User: My starting design is a 63-residue minibinder: SLSVPVRVRPAADGDELRVDIDVEAEDDGEVLRIRVRMRVPLGPVSVEVVQDGDRLRVDITVR
Its target is a bacterial DapH/DapD/GlmU-related protein: MDLRLEVLKSEAAVLIGDNVKINDYCHIGAITTISIFDNCLIGSRVTIVDHEHGVYVDAVGSNLSHPDTPPDSRELKGSPITIESNSWLGEGVVVLSGVTIGEGSIIGANAVVTHSIPKYSIAVGVPAKVIKKFNFTSNTWEKT

Predicted starting complex, target first:
């Protein structure tokens, strides 16, 4: 098993709770805070990175990154990532900045999670989309 | 390289190890932290900690 955890900026943190299992070749890199809560199962080759080089969304008076600059020279922008308790991330999953994966949710293998996933949900694909939610009244996983 | 508290102990079922790592580093008066409480397969555990300025890295290997 090989696991790489990185904090790339002061005041950033990687916090992994109790009874978390992380498989081979995972990389977790933070410039803000990445939290993985209790009992999560993380598949092999999962990438959880809370930042990107530059700004590409016209919002909040930000200066957009220019495409003729070297990407490595662009300012890192990040937002926290939270993997809530009892979640299962399949092999090869990528989780992007600002995402919360809700409690008890399942992310299918090789999915790229670009937006938060509600609790008790199954999401798959690139970008990940919710395809099932658990119904506690019927005790079944229902298609959305 | 920093000297860091690492505890490795048997899990209750005996098929795994519990690994506790609490690494704090300081860069320019600011704190960087990695805290891990996880289960790993039985085997020799190696933990490498590297700080380069405001970058803190922890590599965990089980052989």
């Amino acid at each position: 098993m090989d696991l790489r955890l990185e904090v790339l900026k002061s005041e950033a943190a990687v916090l992994i709770g109790d009874n978390v299992k992380i498989n081979d070749y995972c990389h977790i890199g933070a410039i803000t805070t990445i939290s993985i809560f209790d009992n999560c199962l993380i598949g092999s080759r999962v990438t959880i990175v809370d930042h990107e080089h530059g700004v590409y969304v016209d919002a909040v008076g930000s200066n957009l990154s220019h495409p003729d600059t070297p990407p490595d020279s662009r300012e890192l922008k990040g937002s926290p990532i939270t993997i809530e308790s009892n979640s299962w991330l399949g092999e090869g999953v990528v989780v992007l900045s600002g995402v919360t994966i809700g409690e008890g949710s399942i992310i299918g293998a090789n999915a790229v999670v670009t937006h938060s996933i509600p609790k008790y949900s199954i999401a798959v694909g690139v970008p990940a989309k919710v395809i099932k939610k658990f119904n506690f009244t019927s005790n079944t996983w229902e298609k959305t | 390289s920093l000297s860091v508290p690492v505890r490795v102990r048997p899990a209750a079922d005996g098929d795994e190890l519990r690994v506790d790592i609490d690494v704090e580093a300081e860069d320019d008066g600011e704190v960087l932290r990695i805290r891990v409480r996880m289960r790993v397969p039985l085997g020799p555990v190696s933990v490498e900690v590297v700080q380069d300025g405001d970058r803190l890295r922890v590599d965990i290997t089980v052989r």
How does the binder sit?

Advisor: Binder strand 5 pairs backbone to backbone with target M1 to V7, and strand 3 with target E11 to V20. Hydrophobic side chains pack along these pairings, flanked by salt bridges. Every structure and outcome here is computed rather than measured.

User: Binder R35 makes backbone hydrogen bonds with target V14 and I16. Would R35→D improve on the start?

Advisor: No, it is a large predicted setback, with no reliable placement on the target. Aspartate favors strands poorly and may disturb the pairing.

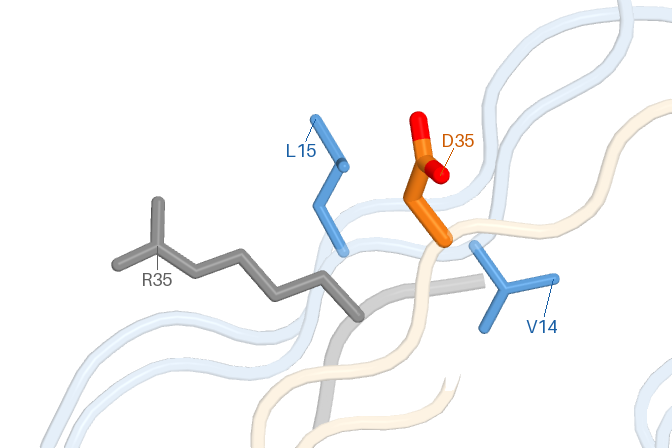
R35→D beside target V14 and L15, with the old side chain gray, the new one orange and target residues blue. Dashes in these pictures mark polar contacts in a single prediction; the description keeps to bonds found in a majority of the models.

User: Binder R33 pairs with target V14, while R57 lies against target R4 and E6. What affinity change is expected for R33→Q + R57→E?

Advisor: A decrease, and the docking becomes uncertain. Removing a positive charge near target R4 looks helpful, but the two mutations' effects cannot be separated.

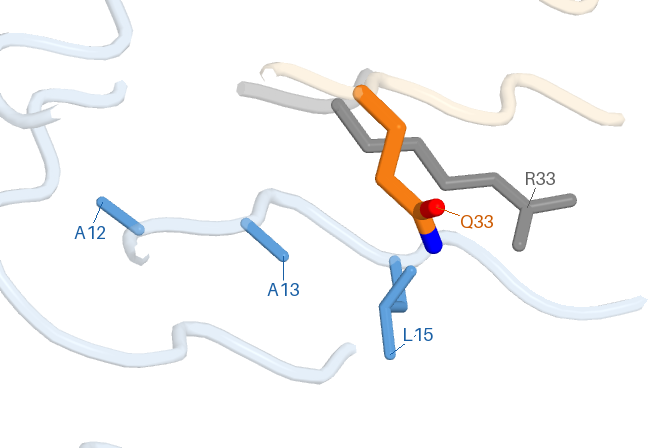
R33→Q beside target A12, A13 and L15.

User: Binder L32 touches target V7 and S10, I34 touches target L5 to V7 and V14, and L56 pairs with target V7. Does L32→A + I34→V + L56→V bind more tightly?

Advisor: No, predicted binding is far weaker, without a dependable pose. Shrinking three hydrophobic side chains probably hollows the packing.

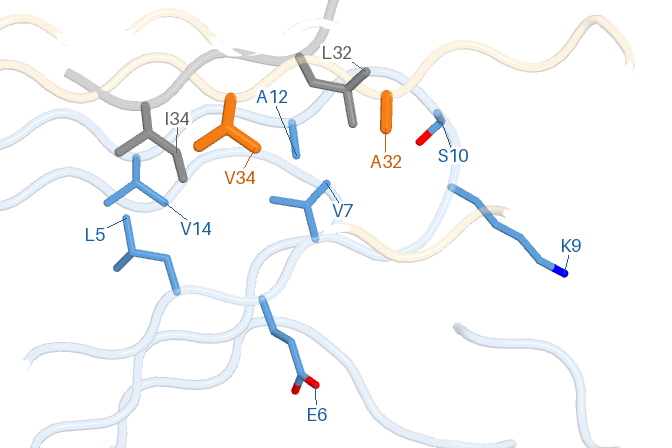
I34→V and L32→A near target L5, V7, S10 and V14.

User: Does R33→W, at the position pairing with target V14, improve binding?

Advisor: No, modelled binding declines sharply and no clear arrangement emerges. The bulky ring may fit poorly, though a backbone contact alone does not explain this.

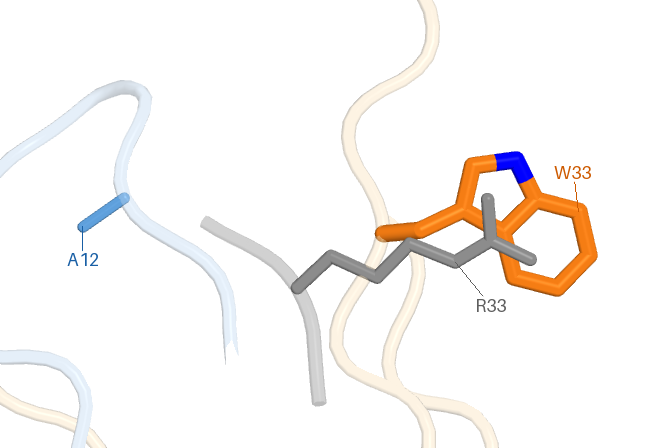
R33→W overlaid on the earlier pose, beside target A12.

User: Binder V31 pairs with target E11, R37 forms a salt bridge with target D18, and V62 touches target M1. Would V31→I + R37→D + V62→L be an upgrade?

Advisor: No, a major predicted setback that leaves the complex unresolved. Aspartate could repel target D18, although the other mutations may contribute.

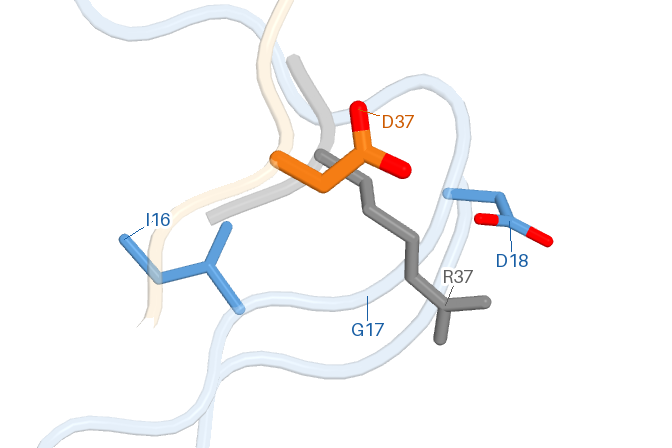
R37→D beside target I16, G17 and D18.

User: Binder loop residue E16 forms a salt bridge with target K21. How should E16→L change affinity?

Advisor: A large decrease is expected, with no trustworthy pose. Leucine cannot keep the bridge, suggesting that this charge pair matters.

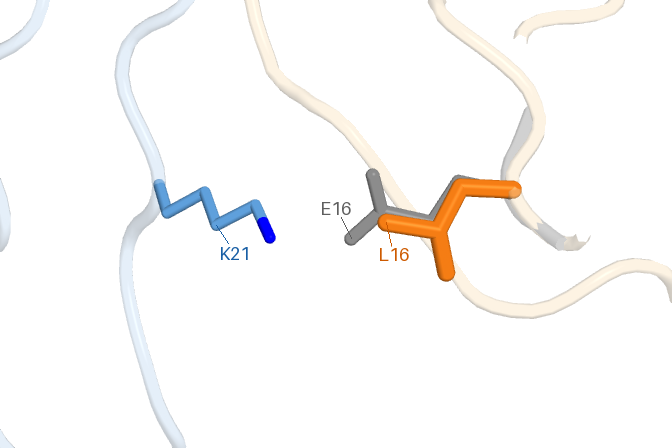
E16→L overlaid on the earlier pose, beside target K21.

User: Binder I34 nestles against target L5 and V7, R57 against target R4 and E6, and D59 bridges to target R4. Is I34→P + R57→M + D59→E tighter?

Advisor: No, computed binding is much weaker and the placement doubtful. Proline, which disrupts strands, is the likeliest cause, but it is not tested alone.

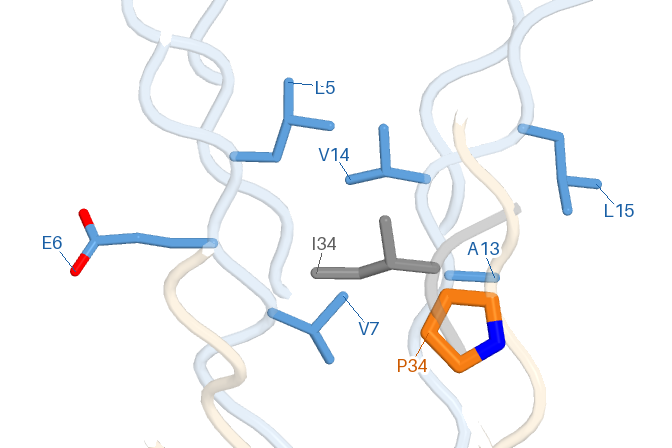
I34→P near target L5, V7 and V14.

User: Binder R37 pairs with target I16 and bridges to target D18. Does R37→F improve binding?

Advisor: No, predicted binding declines, with no settled pose. Losing the positive charge beside target D18 may be responsible. The start remains the running best.

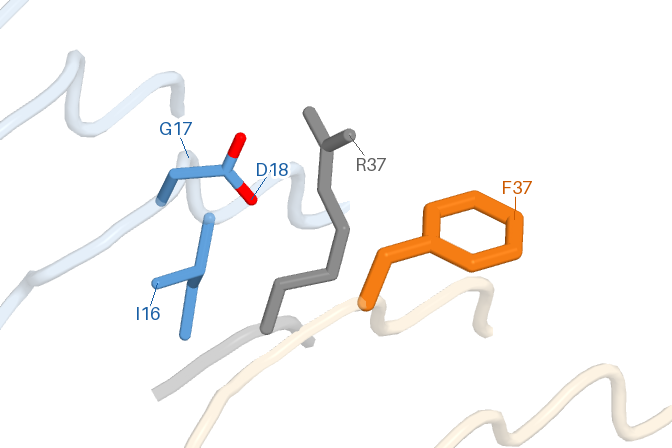
R37→F beside target I16, G17 and D18.

User: Binder E30 touches target S10 and the like-charged E11, and R35 pairs with target V14 and I16. Would switching to E30→K + R35→E help?

Advisor: Yes, a large predicted improvement, making this the running best. K30 keeps those neighbors without the repulsion, while E35 keeps its pairing and adds packing against target L15. Binder R37 loses its salt bridge but gains a backbone bond to target N19. Either mutation could drive the gain. Glutamate suits strands better than aspartate, which may explain the contrast with R35→D.

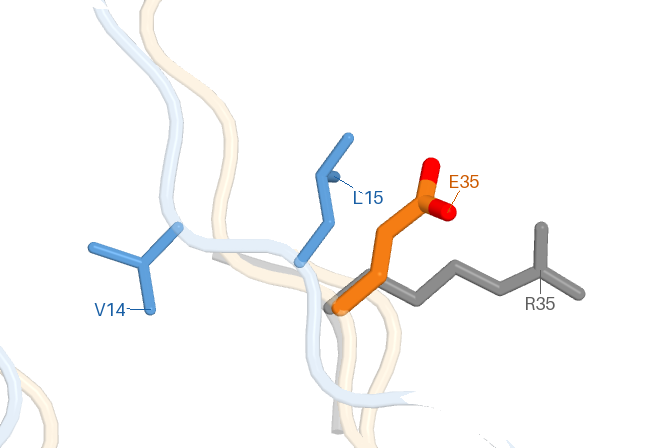
R35→E beside target V14 and L15.

User: Binder L32 rests on target V7 and S10. What is the expected affinity change for L32→W?

Advisor: An increase, so it carries forward. W32 also reaches target K9, and binder R55 gains a salt bridge with target E6, though binder D27 loses a hydrogen bond to target S10. The broad ring probably covers this target loop better.

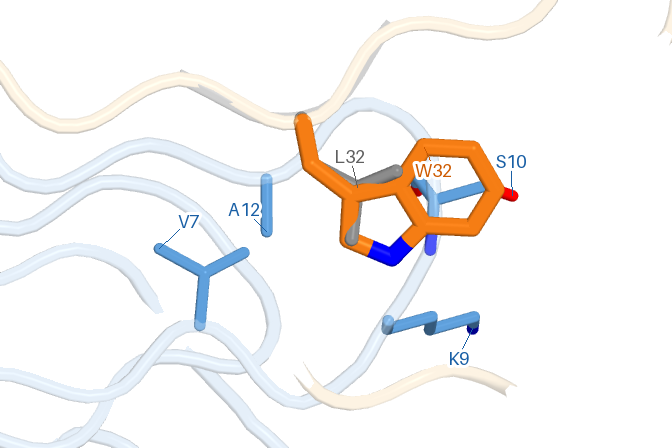
L32→W among target V7, K9, S10 and A12.

User: Binder P5 has no steady target contact, while D54 and V58 make backbone bonds to target K9 and L5, respectively. Does P5→N + D54→E + V58→A bind more tightly?

Advisor: Yes, it is predicted to, and becomes the running best. N5 still lacks steady contact, A58 keeps its pairing, and E54 now bonds to the backbone of target S10. Glutamate's reach may help, but no mutation is isolated.

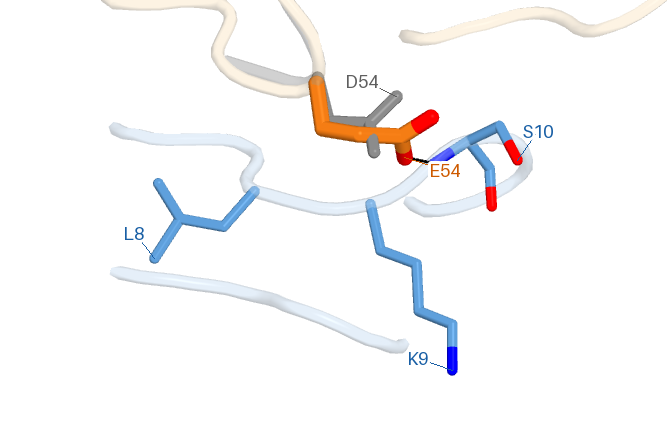
D54→E beside target L8, K9 and S10.

User: Binder W32 covers target V7, K9 and S10, and M38 touches target L3 and I22. Does W32→L + M38→L improve binding?

Advisor: No, modelled binding declines. L32 keeps the same neighbors, while L38 exchanges target L3 for I16. Undoing the earlier tryptophan gain could be explanation enough.

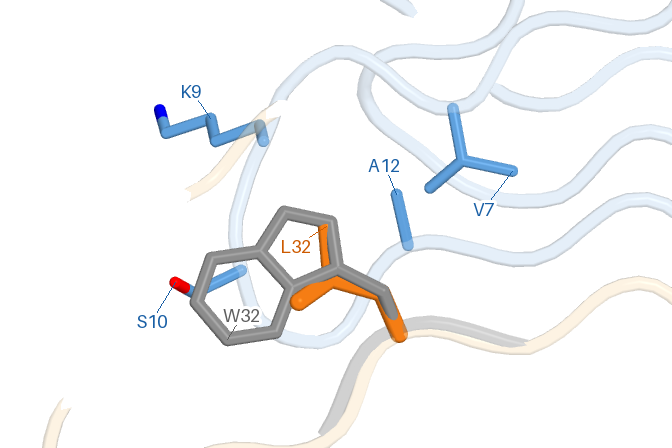
W32→L among target V7, K9, S10 and A12.

User: With binder W32 on that loop, R57 against target R4 and E6, and D59 bridging to target R4, would W32→F + R57→Y + D59→I beat the running best?

Advisor: No, a large computed setback. F32 retains the loop contacts, but Y57 keeps only target E6, and I59 merely grazes target D2 and L3. Releasing target R4 plausibly contributes.

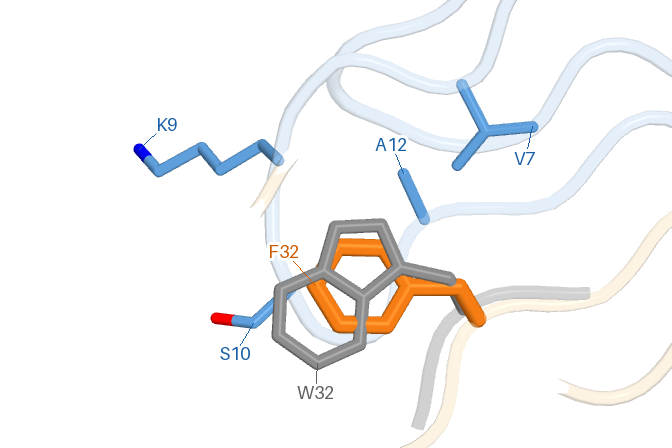
W32→F among target V7, K9, S10 and A12.

User: Binder R57 touches target E6 and the like-charged R4. What should R57→I alone do to affinity?

Advisor: A large decrease is predicted. I57 touches both residues still, but hydrogen bonds to target N19 and S10 disappear elsewhere. The local contacts offer no clear explanation.

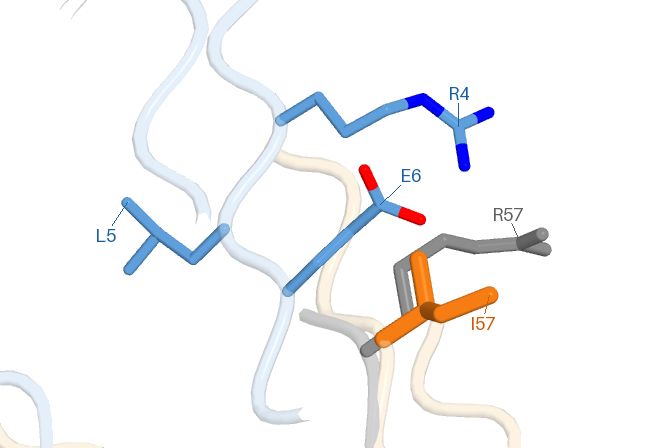
R57→I beside target R4, L5 and E6.

User: Binder A58, I60 and V62 pair with target L5, L3 and M1, respectively. Is A58→F + I60→V + V62→Y tighter than the running best?

Advisor: No, predicted binding is far weaker, with no convincing complex. Two added aromatic rings may crowd the paired strands.

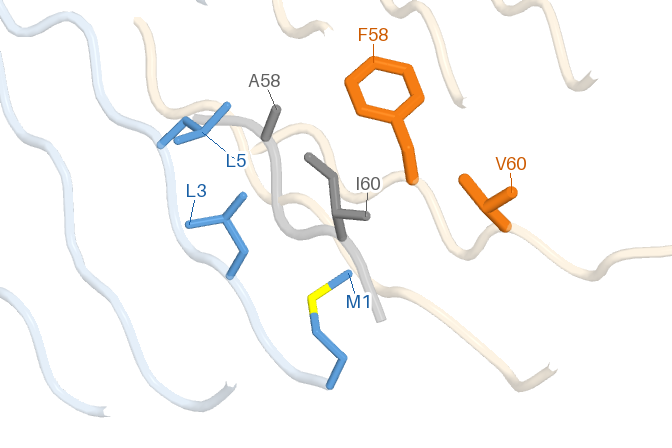
I60→V and A58→F overlaid on the earlier pose, near target M1, L3 and L5.

User: Binder M38 touches target L3 and I22, E54 bonds to target S10, and L56 pairs with target V7. Does M38→D + E54→Y + L56→A improve binding?

Advisor: No, computed binding falls steeply, and the mutant cannot be placed reliably. A charge among hydrophobic neighbors at position 38 is one possible cause.

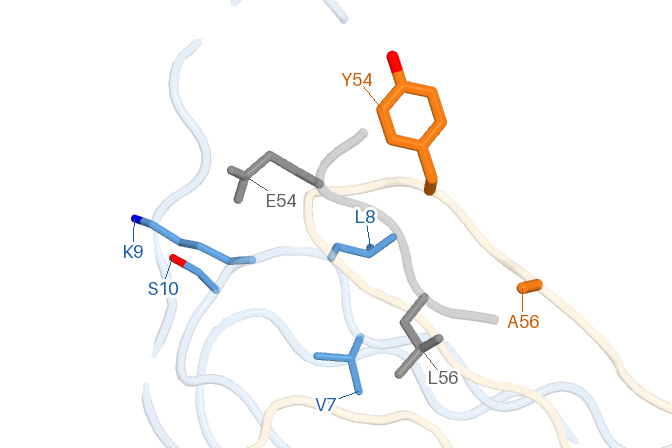
E54→Y and L56→A overlaid on the earlier pose, near target V7 to S10.

User: Binder E54 bonds to target S10, and I60 pairs with and rests against target L3. Would E54→D + I60→V be an improvement?

Advisor: No, the prediction is a lateral change, so the running best stays. D54 restores the backbone bond to target K9, and V60 keeps both contacts with target L3. These conservative swaps seem tolerated, weakening the case that E54 drives the earlier gain.

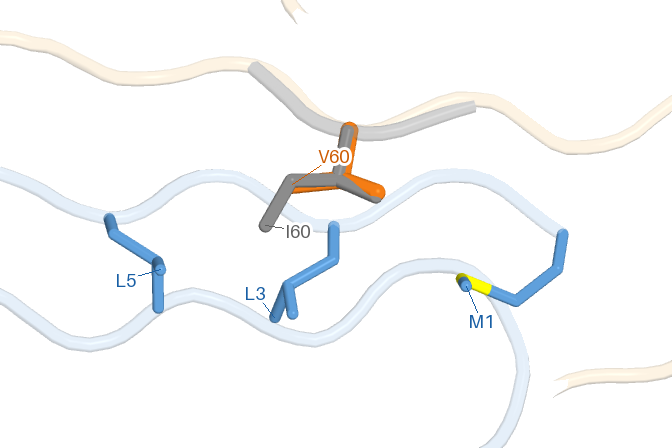
I60→V beside target M1, L3 and L5.

User: Binder E35 lies against target L15, while R55 bridges to target E6 and touches target L8. What affinity change is expected for E35→A + R55→I?

Advisor: A large decrease, with the pose left uncertain. Alanine offers less packing and isoleucine cannot form the bridge, so either loss could matter.

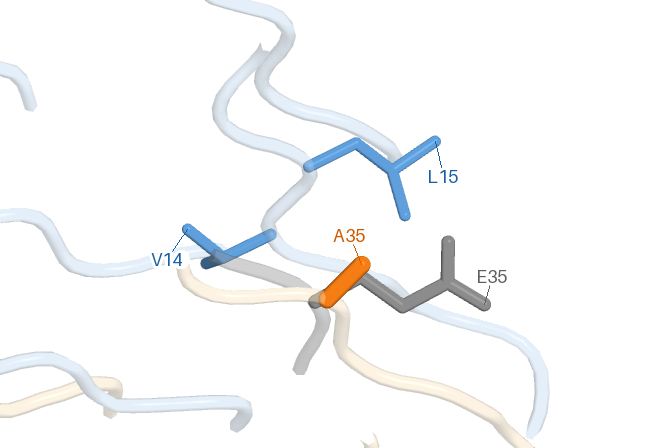
E35→A overlaid on the earlier pose, beside target V14 and L15.

User: Which design is best overall?

Advisor: The one carrying P5→N + E30→K + L32→W + R35→E + D54→E + V58→A, with a confidently modelled interface and far better predicted binding than the start: SLSVNVRVRPAADGDELRVDIDVEAEDDGKVWRIEVRMRVPLGPVSVEVVQDGERLRADITVR

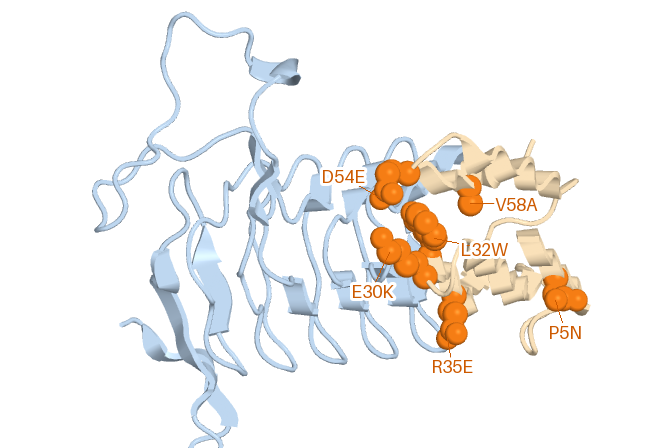
The final complex, with the target pale blue, the binder pale orange and side chains that differ from the start as orange spheres.

User: What does this target want from a binder?

Advisor: The predictions favor two strands pairing with the target's N-terminal segment, supported by hydrophobic binder residues at 34, 36, 38, 40, 60 and 62, and tryptophan at 32 over target V7, K9 and S10. They favor acidic binder residues at 16 and 59 facing target K21 and R4, arginines at 37, 55 and 57, and K30 together with E35, though several of these preferences rest on combined mutations.

They disfavor aspartate at binder position 35, tryptophan at 33, leucine at 16, phenylalanine at 37 and isoleucine at 57. With less certainty, they also argue against proline within a pairing strand, charge at 38, shrinking 32, 34 and 56 together, and aromatic bulk at 58 and 62.